# Nanobody design against a DUF5666 domain-containing protein

The target is a DUF5666 domain-containing protein from Nitrospirota.

Target sequence: MVSRLLLLTCFLISTTASAQDGGRHVLGTVTAIDEKHIEVRTPKGAAVSVKLTKQARFKDKDNPRSTEPPAVGDRVIIEATKENKILIAREVHYSSAAKKALLAAP

Starting nanobody, numbered sequentially along the chain: QVQLQESGGGLVQAGGSLTLSCAVSGLTSSIIANGWFRQAPGKEREFVAAIFKILGPTYYTDSVKGRFTISRDNAKNTVFLQMNSLKPEDTAVYYCAAQRKGDVFNPGNPNDYDYWGQGTQVTVSS

Structure prediction before any mutation:
Amino acid sequence: MVSRLLLLTCFLISTTASAQDGGRHVLGTVTAIDEKHIEVRTPKGAAVSVKLTKQARFKDKDNPRSTEPPAVGDRVIIEATKENKILIAREVHYSSAAKKALLAAP
Amino acid sequence: QVQLQESGGGLVQAGGSLTLSCAVSGLTSSIIANGWFRQAPGKEREFVAAIFKILGPTYYTDSVKGRFTISRDNAKNTVFLQMNSLKPEDTAVYYCAAQRKGDVFNPGNPNDYDYWGQGTQVTVSS
Repeated sequence: MVSRLLLLTCFLISTTASAQDGGRHVLGTVTAIDEKHIEVRTPKGAAVSVKLTKQARFKDKDNPRSTEPPAVGDRVIIEATKENKILIAREVHYSSAAKKALLAAP
Repeated sequence: QVQLQESGGGLVQAGGSLTLSCAVSGLTSSIIANGWFRQAPGKEREFVAAIFKILGPTYYTDSVKGRFTISRDNAKNTVFLQMNSLKPEDTAVYYCAAQRKGDVFNPGNPNDYDYWGQGTQVTVSS
């Protein structure tokens, strides 16, 4: 019976770990996106799917007040958690102006 | 091959400021993130701050938030750590670190960094 109280204490301790060090980040270029998933191709060429929930936040470096998601072809950094072997996005960083600069450069 | 060289360490009184610099050379196009770690005598190396090269998000350990600022000059391939309001507890060897391109990265995990500098001593006297 004492172990049940220790487990509750351990759960409280474990909840502080991910937010302070930035947590897991997935890097890549968007290959597909809809309301439920964002799919990226990583620098090493892997295809990775990350679940989007209503809690996911989109951060456009060039428009900080925007909540718009990235488009296919955008380079992203996805802060994610892993639950039951599924990656879930917390925050997706991208730059809407970087796509324009990339297209302008040969 | 990437090389990192720290500078800017030294002795400073509590409440003072220092700026650490980290010159990054070699195959720098492969670098995706830079970090600062520190190790005090008798303690394990701990995360201080990190910055992604692209898009620029930054992360800090709680004990330095509001006092330290990490930044990067992409033209010079140089990473900075501005340290303000220094405390004796900040005394440590500070290490610059870099991660080259990978699929998944945890900025707070030293095992996720591929390249390390030799370290620079910061001593904060009371």

All structures and binding outcomes here are computational predictions, and none has been measured.

## Trial 1: Lys101Asn, Val104Thr, Asp112Glu

According to the prediction, these CDR3 mutations make the binder much better at holding the target. Glu112 forms a salt bridge with target Arg24 that the shorter aspartate did not make. Thr104 keeps valine's contact with Arg24 and adds target Val26. Asn101 makes no lasting contact, but removes a positive charge that lay near target Lys44. Any of these could contribute, and all three carry forward in the running best.

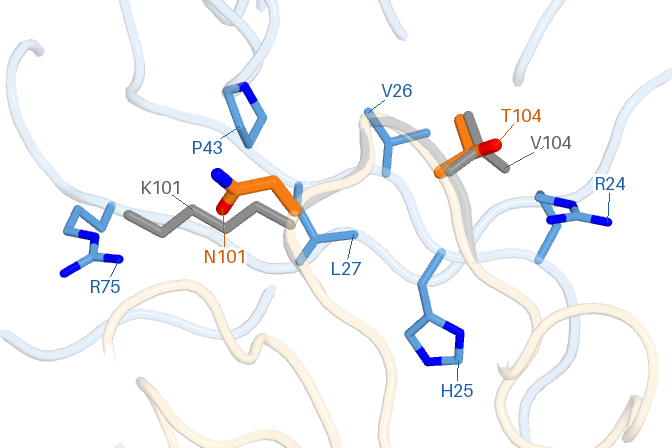
Val104Thr and Lys101Asn near target Arg24, Val26 and Pro43, with old side chains gray, new ones orange and target residues blue. Dashes in these pictures mark polar contacts in a single prediction; the discussion ignores those that don't recur across predictions.

## Trial 2: Gln99Leu, Gly102Phe, Thr104Val, Glu112Asp

Predicted affinity after these CDR3 mutations is sharply reduced, and they are dropped. Phe102 rests against target Leu27, Val104 keeps threonine's contacts, and position 99 stays clear of the target. However, Asp112 gives up the bridge to target Arg24, and binder Asp103 loses hydrogen bonds to the backbone of target Leu27 and Lys44. These losses may outweigh the added packing.

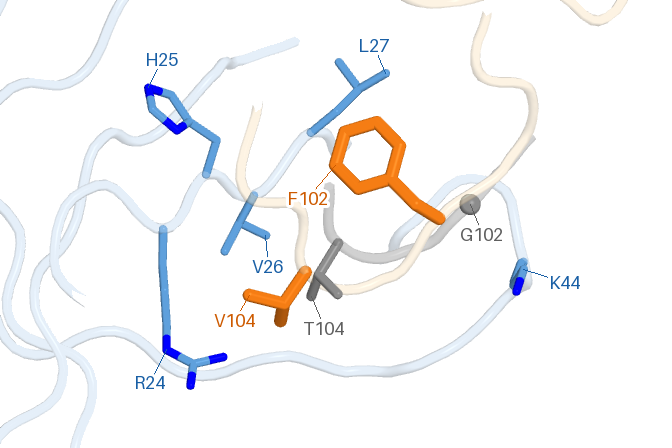
Thr104Val and Gly102Phe beside target Arg24, Val26 and Leu27.

## Trial 3: Asp103Phe, Thr104Ser, Glu112Gln

Under this variant, interaction with the target is expected to be strongly disfavoured, and no reliable complex emerges. Binder Asp103 had hydrogen-bonded to target Thr42 and lain against Lys44, a polar setting that probably suits phenylalanine poorly. Gln112 also lacks the charge to pair with target Arg24, while Ser104 offers less surface than threonine. The set is discarded.

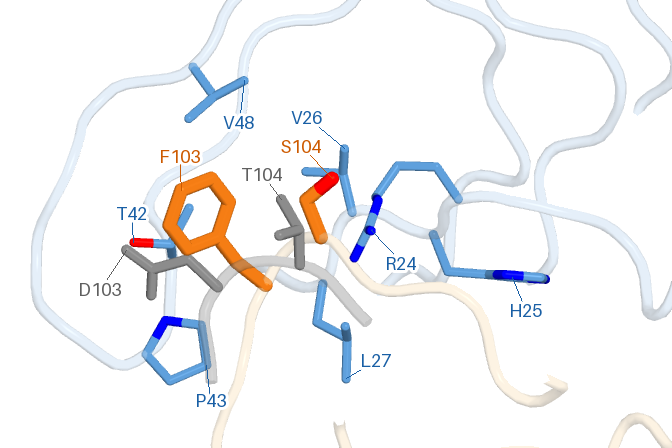
Asp103Phe and Thr104Ser laid onto the earlier design's pose, near target Arg24, Val26 and Thr42.

## Trial 4: Asp103Leu, Thr104Glu, Asn106His

Against the target, this form is predicted to perform far worse than the running best and is not kept. Glu104 forms salt bridges with target Arg24 and Lys82, and His106 adds Arg24 to asparagine's contact with target Gly23. Leu103, though, trades aspartate's hydrogen bonds for contact with target Val48. The new charge pairs apparently cannot repay that loss.

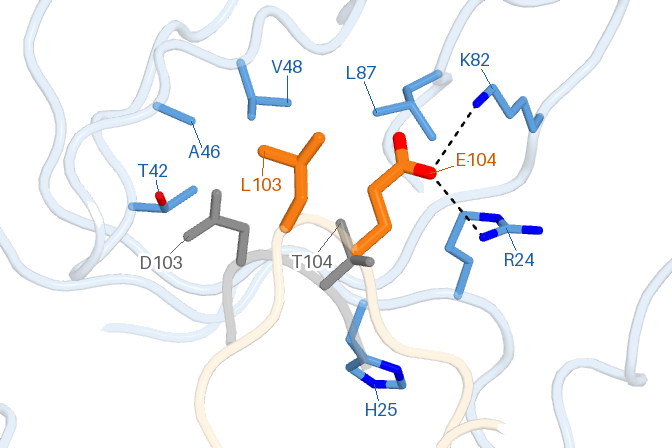
Asp103Leu and Thr104Glu among target Arg24, Thr42, Val48 and Lys82.

## Trial 5: Ile54Phe

In silico, this CDR2 variant's affinity is on par with the running best. The ring keeps isoleucine's contact with target Arg75 and extends to Ile77, while binder Leu55 lets go of target Val76. The gain and loss may cancel, and Ile54 stays.

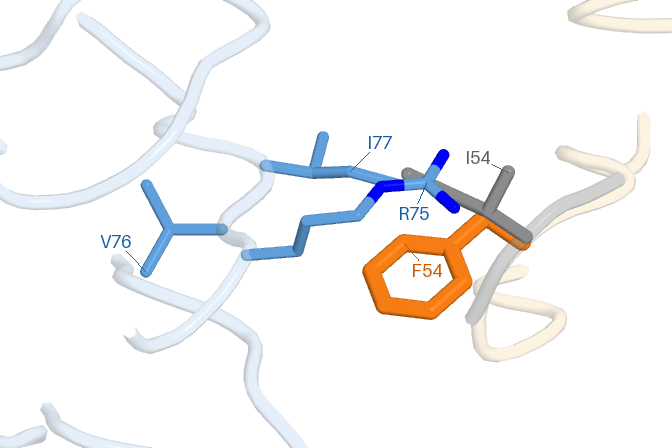
Ile54Phe beside target Arg75, Val76 and Ile77.

## Trial 6: Ile32Leu

When Ile32Leu is applied in CDR1, the predicted hold on the target persists essentially unchanged. Both side chains lie against target Leu27, which seems indifferent to where they branch. Ile32 is retained.

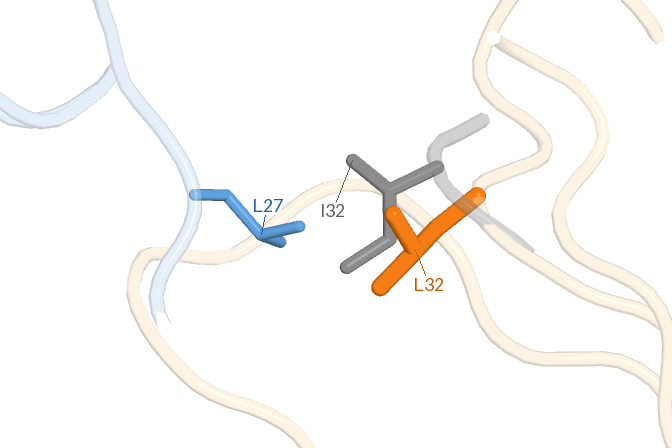
Ile32Leu next to target Leu27.

## Trial 7: Pro57Asn, Asp103Gln, Phe105Leu, Pro107Ala

According to the prediction, these mutations make the binder much worse at holding the target, leaving its placement uncertain. Pro57 had covered target Ile77 and His93, Pro107 had touched target His25, and the backbone of Phe105 had paired with that histidine's backbone. Replacing both prolines may loosen the loops, and Gln103 removes a charge beside target Lys44. None is kept.

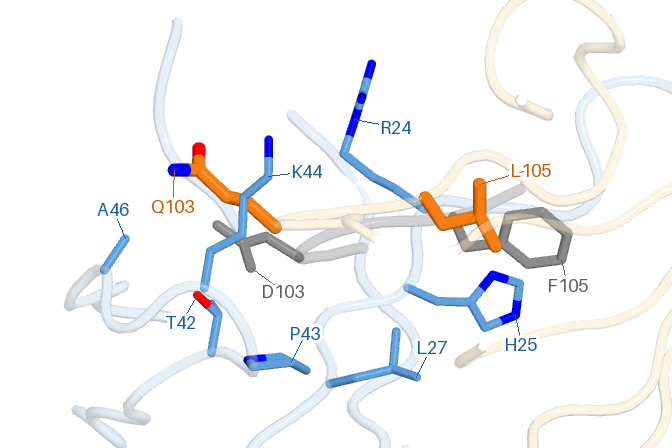
Asp103Gln and Phe105Leu near target His25, Thr42 and Lys44.

## Trial 8: Phe52Tyr, Ile54Phe, Pro57Leu, Pro110Glu

Computed affinity after these mutations is improved, and all four enter the running best. Tyr52 preserves the ring's packing against target His25, Leu27 and Ile77 and adds a hydrogen bond to His25. Phe54 spreads from target Arg75 across Val76 and Ile77. Binder Leu55 gives up those last two residues and gains packing and a backbone hydrogen bond at target Lys61.

Leu57 keeps proline's partners, and position 110 stays off the interface. Since Ile54Phe alone was neutral, the gain probably needs at least one of the other mutations.

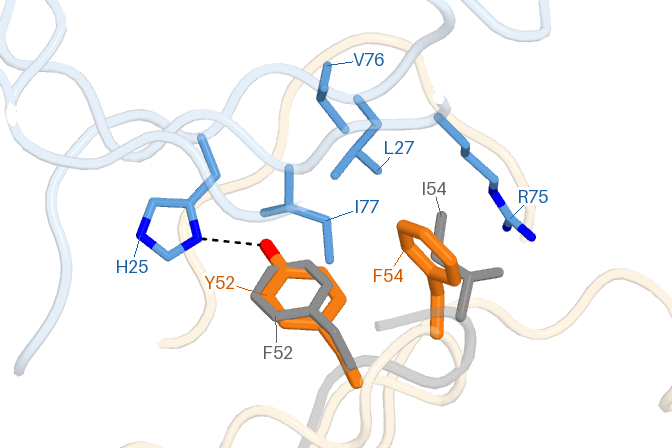
Phe52Tyr and Ile54Phe against target His25, Leu27, Arg75, Val76 and Ile77.

## Trial 9: Phe54Met, Tyr59Pro, Thr104Tyr, Pro107Asn

Under this variant, modelled interaction is heavily disfavoured, with no dependable binding arrangement. In the running best, Tyr59 hydrogen-bonds to target Glu79 and Thr104 to target Arg24. Proline cannot supply the former bond, and tyrosine may be too bulky for the latter. The ring at 54 and the proline against target His25 also go, so the cause is unresolved. The set is dropped.

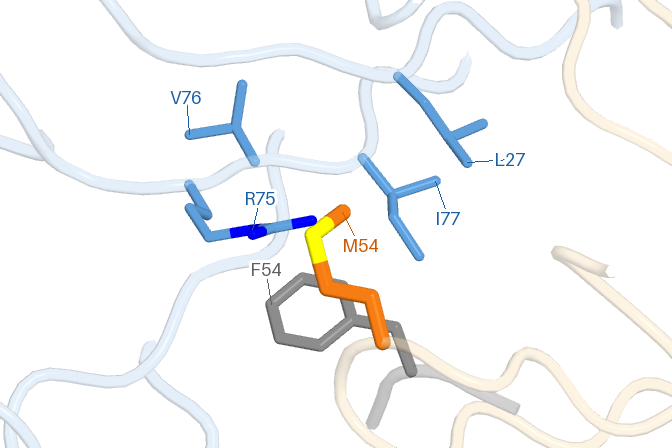
Phe54Met near target Arg75, Val76 and Ile77.

## Trial 10: Tyr52Thr

The Tyr52Thr form is predicted to perform far worse than the running best. Threonine still touches target Ile77 but loses the hydrogen bond to His25 and the packing against His25 and Leu27. Binder Tyr59 also switches its hydrogen bond from target Glu79 to His25. This single mutation suggests that a hydroxyl is not enough without the ring's reach and surface, and Tyr52 stays.

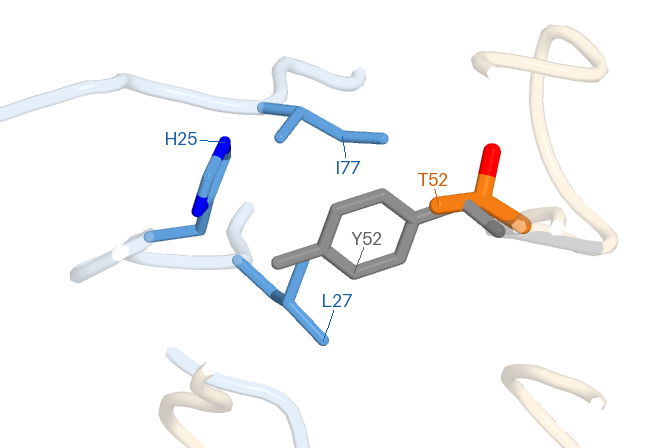
Tyr52Thr facing target His25, Leu27 and Ile77.

## Trial 11: Leu55Asp

In silico, the Leu55Asp variant's affinity declines steeply. The backbone hydrogen bond to target Lys61 survives, but packing against Lys61, His93 and Tyr94 disappears. Binder Phe54 and Leu57 both lose target Ile77 as well. Despite the nearby lysine, this site appears to need nonpolar bulk more than an opposite charge, so Leu55 remains.

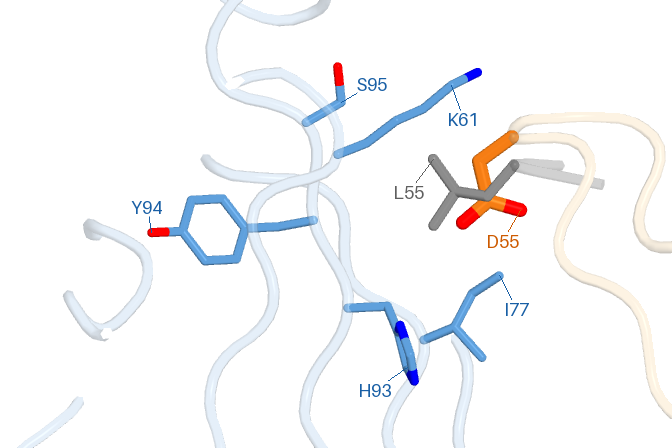
Leu55Asp among target Lys61, His93 and Tyr94.

## Trial 12: Phe105Glu, Asn106Tyr, Glu112Asp

When these mutations are applied, contact with the target is expected to weaken greatly, and they are discarded. Glu105 maintains backbone pairing with target His25, and Tyr106, like asparagine, only grazes target Gly23. As in trial 2, Asp112 fails to bridge to target Arg24 and binder Asp103 loses backbone hydrogen bonds. The repetition suggests that glutamate's extra length matters, although it is not tested alone.

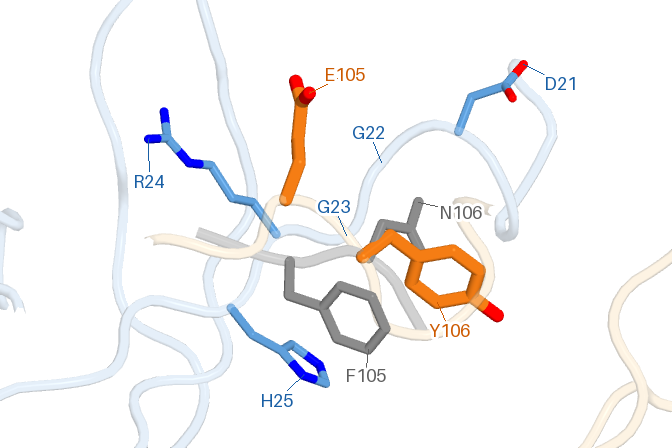
Phe105Glu and Asn106Tyr along target Gly23, Arg24 and His25.

## Trial 13: Phe54Arg, Thr104Gln, Glu110Tyr

According to the prediction, these mutations make the binder worse at holding the target. Arg54 brings a positive charge close to target Arg75 and abandons Val76 and Ile77. Gln104 still touches target Arg24 and Val26 but lacks threonine's hydrogen bond, while Tyr110 stays clear. Repulsion and lost contacts are both plausible costs, and the running best stands.

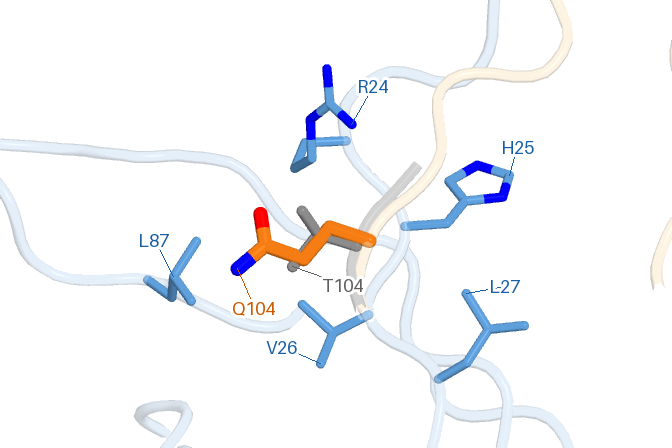
Thr104Gln beside target Arg24 and Val26.

## Trial 14: Gly102Phe

Predicted affinity after Gly102Phe is improved, and this becomes the running best. Glycine only brushed target Leu27, whereas the ring settles against it. Binder Thr104 gains a backbone hydrogen bond to target Arg24, and Asn101 now meets target Lys44.

Binder Asp103 loses the same backbone hydrogen bonds as in trial 2, so these seem dispensable when Leu27 is covered. That earlier decline more likely arose from the accompanying mutations, though the background also differed.

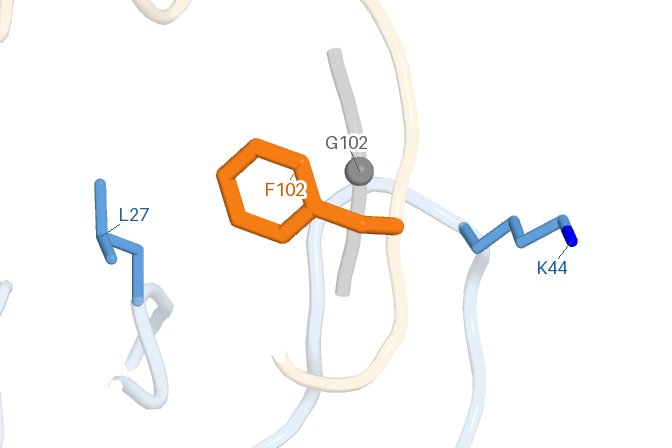
Gly102Phe near target Leu27 and Lys44.

## Trial 15: Phe54Ile, Gln99Glu, Thr104Val

Under this variant, interaction is predicted to be strongly disfavoured. Ile54 leaves target Arg75 and Val76 and touches Leu27 and Ile77, while Glu99 makes no lasting contact. Val104 lies against target Arg24 without threonine's hydrogen bonds, and binder Glu112 loses its salt bridge there. A looser grip on Arg24 is a likely contributor, and the set is dropped.

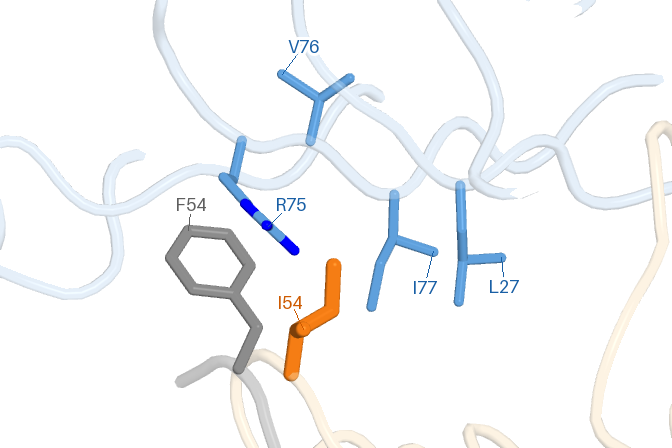
Phe54Ile among target Leu27, Arg75, Val76 and Ile77.

## Trial 16: Tyr52Asp, Phe54Tyr, Phe105Met, Pro107Ala

This form performs far worse than the running best in the model and is not kept. The binder shifts on the target. Tyr54 gains a hydrogen bond to the backbone of target Gly28, and Met105 preserves backbone pairing with target His25. However, Asp52 and Ala107 both lose His25, and binder Tyr59 releases target Glu79. As in trial 10, losing the ring at 52 probably costs heavily.

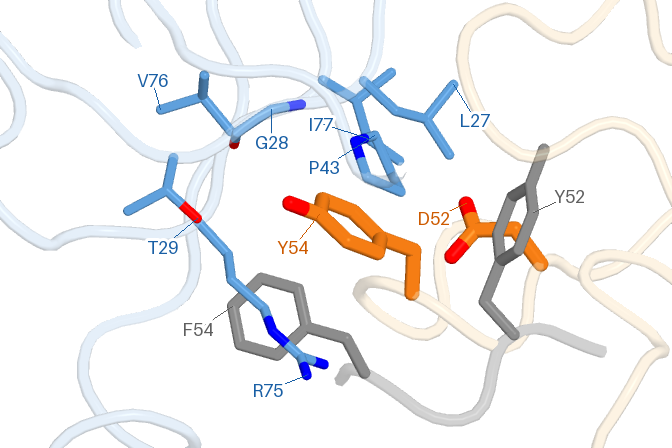
Phe54Tyr and Tyr52Asp near target Leu27, Gly28, Arg75 and Ile77.

## Trial 17: Arg100Thr

In silico, this CDR3 variant's affinity is about level with the running best. Neither side chain makes lasting contact with the target, which probably explains the indifference. Arg100 stays.

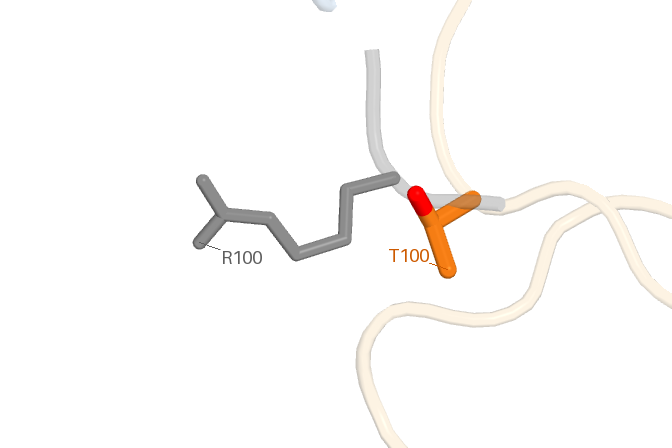
Arg100Thr, with no target residue close enough to be drawn.

## Trial 18: Ile32Ser, Leu55Phe, Tyr59Asn, Phe102Tyr

When these mutations are applied, the predicted hold weakens substantially. Phe55 trades packing against target Lys61 and His93 for Arg75, Val76 and Ser95. Ser32 loses isoleucine's current contact with target Pro43, Asn59 loses the hydrogen bond to target Glu79, and Tyr102 leaves target Leu27. The combined losses may explain the decline, and none of the mutations is kept.

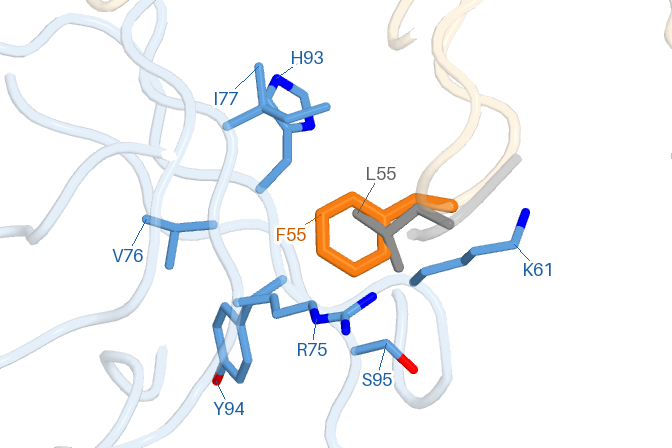
Leu55Phe among target Lys61, Arg75, Ile77 and Tyr94.

## Trial 19: Leu55Phe, Leu57Phe, Tyr59Asp, Phe105Gln

According to the prediction, these mutations leave the binder much worse at holding the target, without a trustworthy docked position. Rings at 55 and 57 may crowd target Ile77 and His93, where the leucines fitted, and Asp59 could repel target Glu79. Position 105 had bound through its backbone, so glutamine's effect is unclear. The set is discarded.

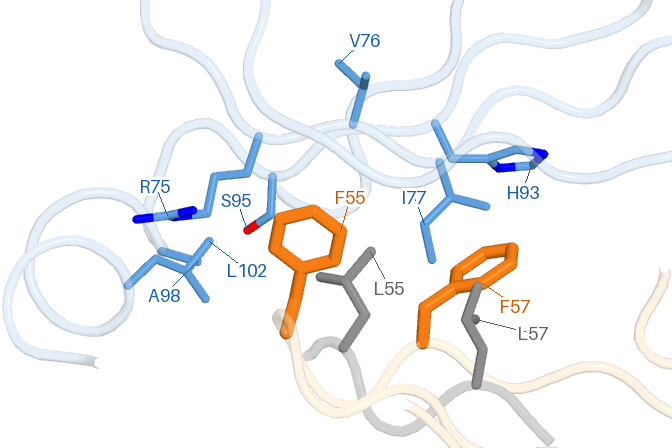
Leu55Phe and Leu57Phe near target Ile77, His93 and Ser95.

## What this target wants from a binder

The overall best design comes from trial 14 and combines Phe52Tyr, Ile54Phe, Pro57Leu, Lys101Asn, Gly102Phe, Val104Thr, Pro110Glu and Asp112Glu. Its interface is confidently modelled, and it is predicted to bind far better than the start.

Final sequence: QVQLQESGGGLVQAGGSLTLSCAVSGLTSSIIANGWFRQAPGKEREFVAAIYKFLGLTYYTDSVKGRFTISRDNAKNTVFLQMNSLKPEDTAVYYCAAQRNFDTFNPGNENEYDYWGQGTQVTVSS

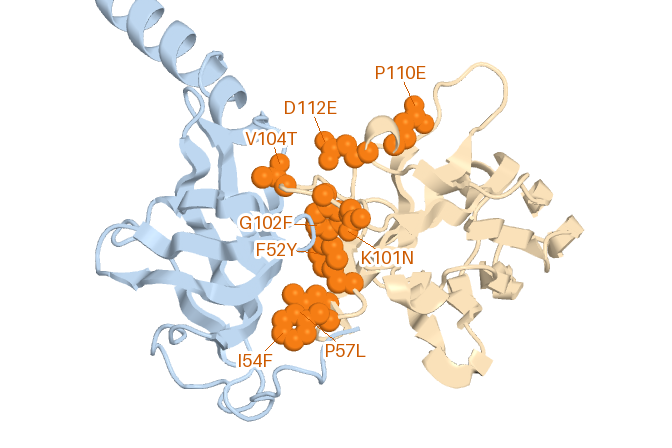
The final complex, with the target pale blue, the binder pale orange and side chains that differ from the start as orange spheres.

In CDR2, the predictions favor a ring at 52 spanning target His25, Leu27 and Ile77, with tyrosine adding a hydrogen bond. They favor nonpolar residues at 54, 55 and 57 over target Arg75 to Ile77, His93 and Tyr94, and tyrosine at 59 beside target Glu79.

In CDR3, they favor phenylalanine at 102 on target Leu27, aspartate at 103 by target Thr42 and Lys44, and threonine at 104 with glutamate at 112 to grip target Arg24. The backbone of Phe105 and the ring of Pro107 complete the hold on target His25.

The clearest things to avoid are a small side chain at 52 and aspartate at 55. Arginine at 54, shortening Glu112 and replacing Tyr59 or Asp103 also look unfavourable, although that evidence comes only from combined mutations.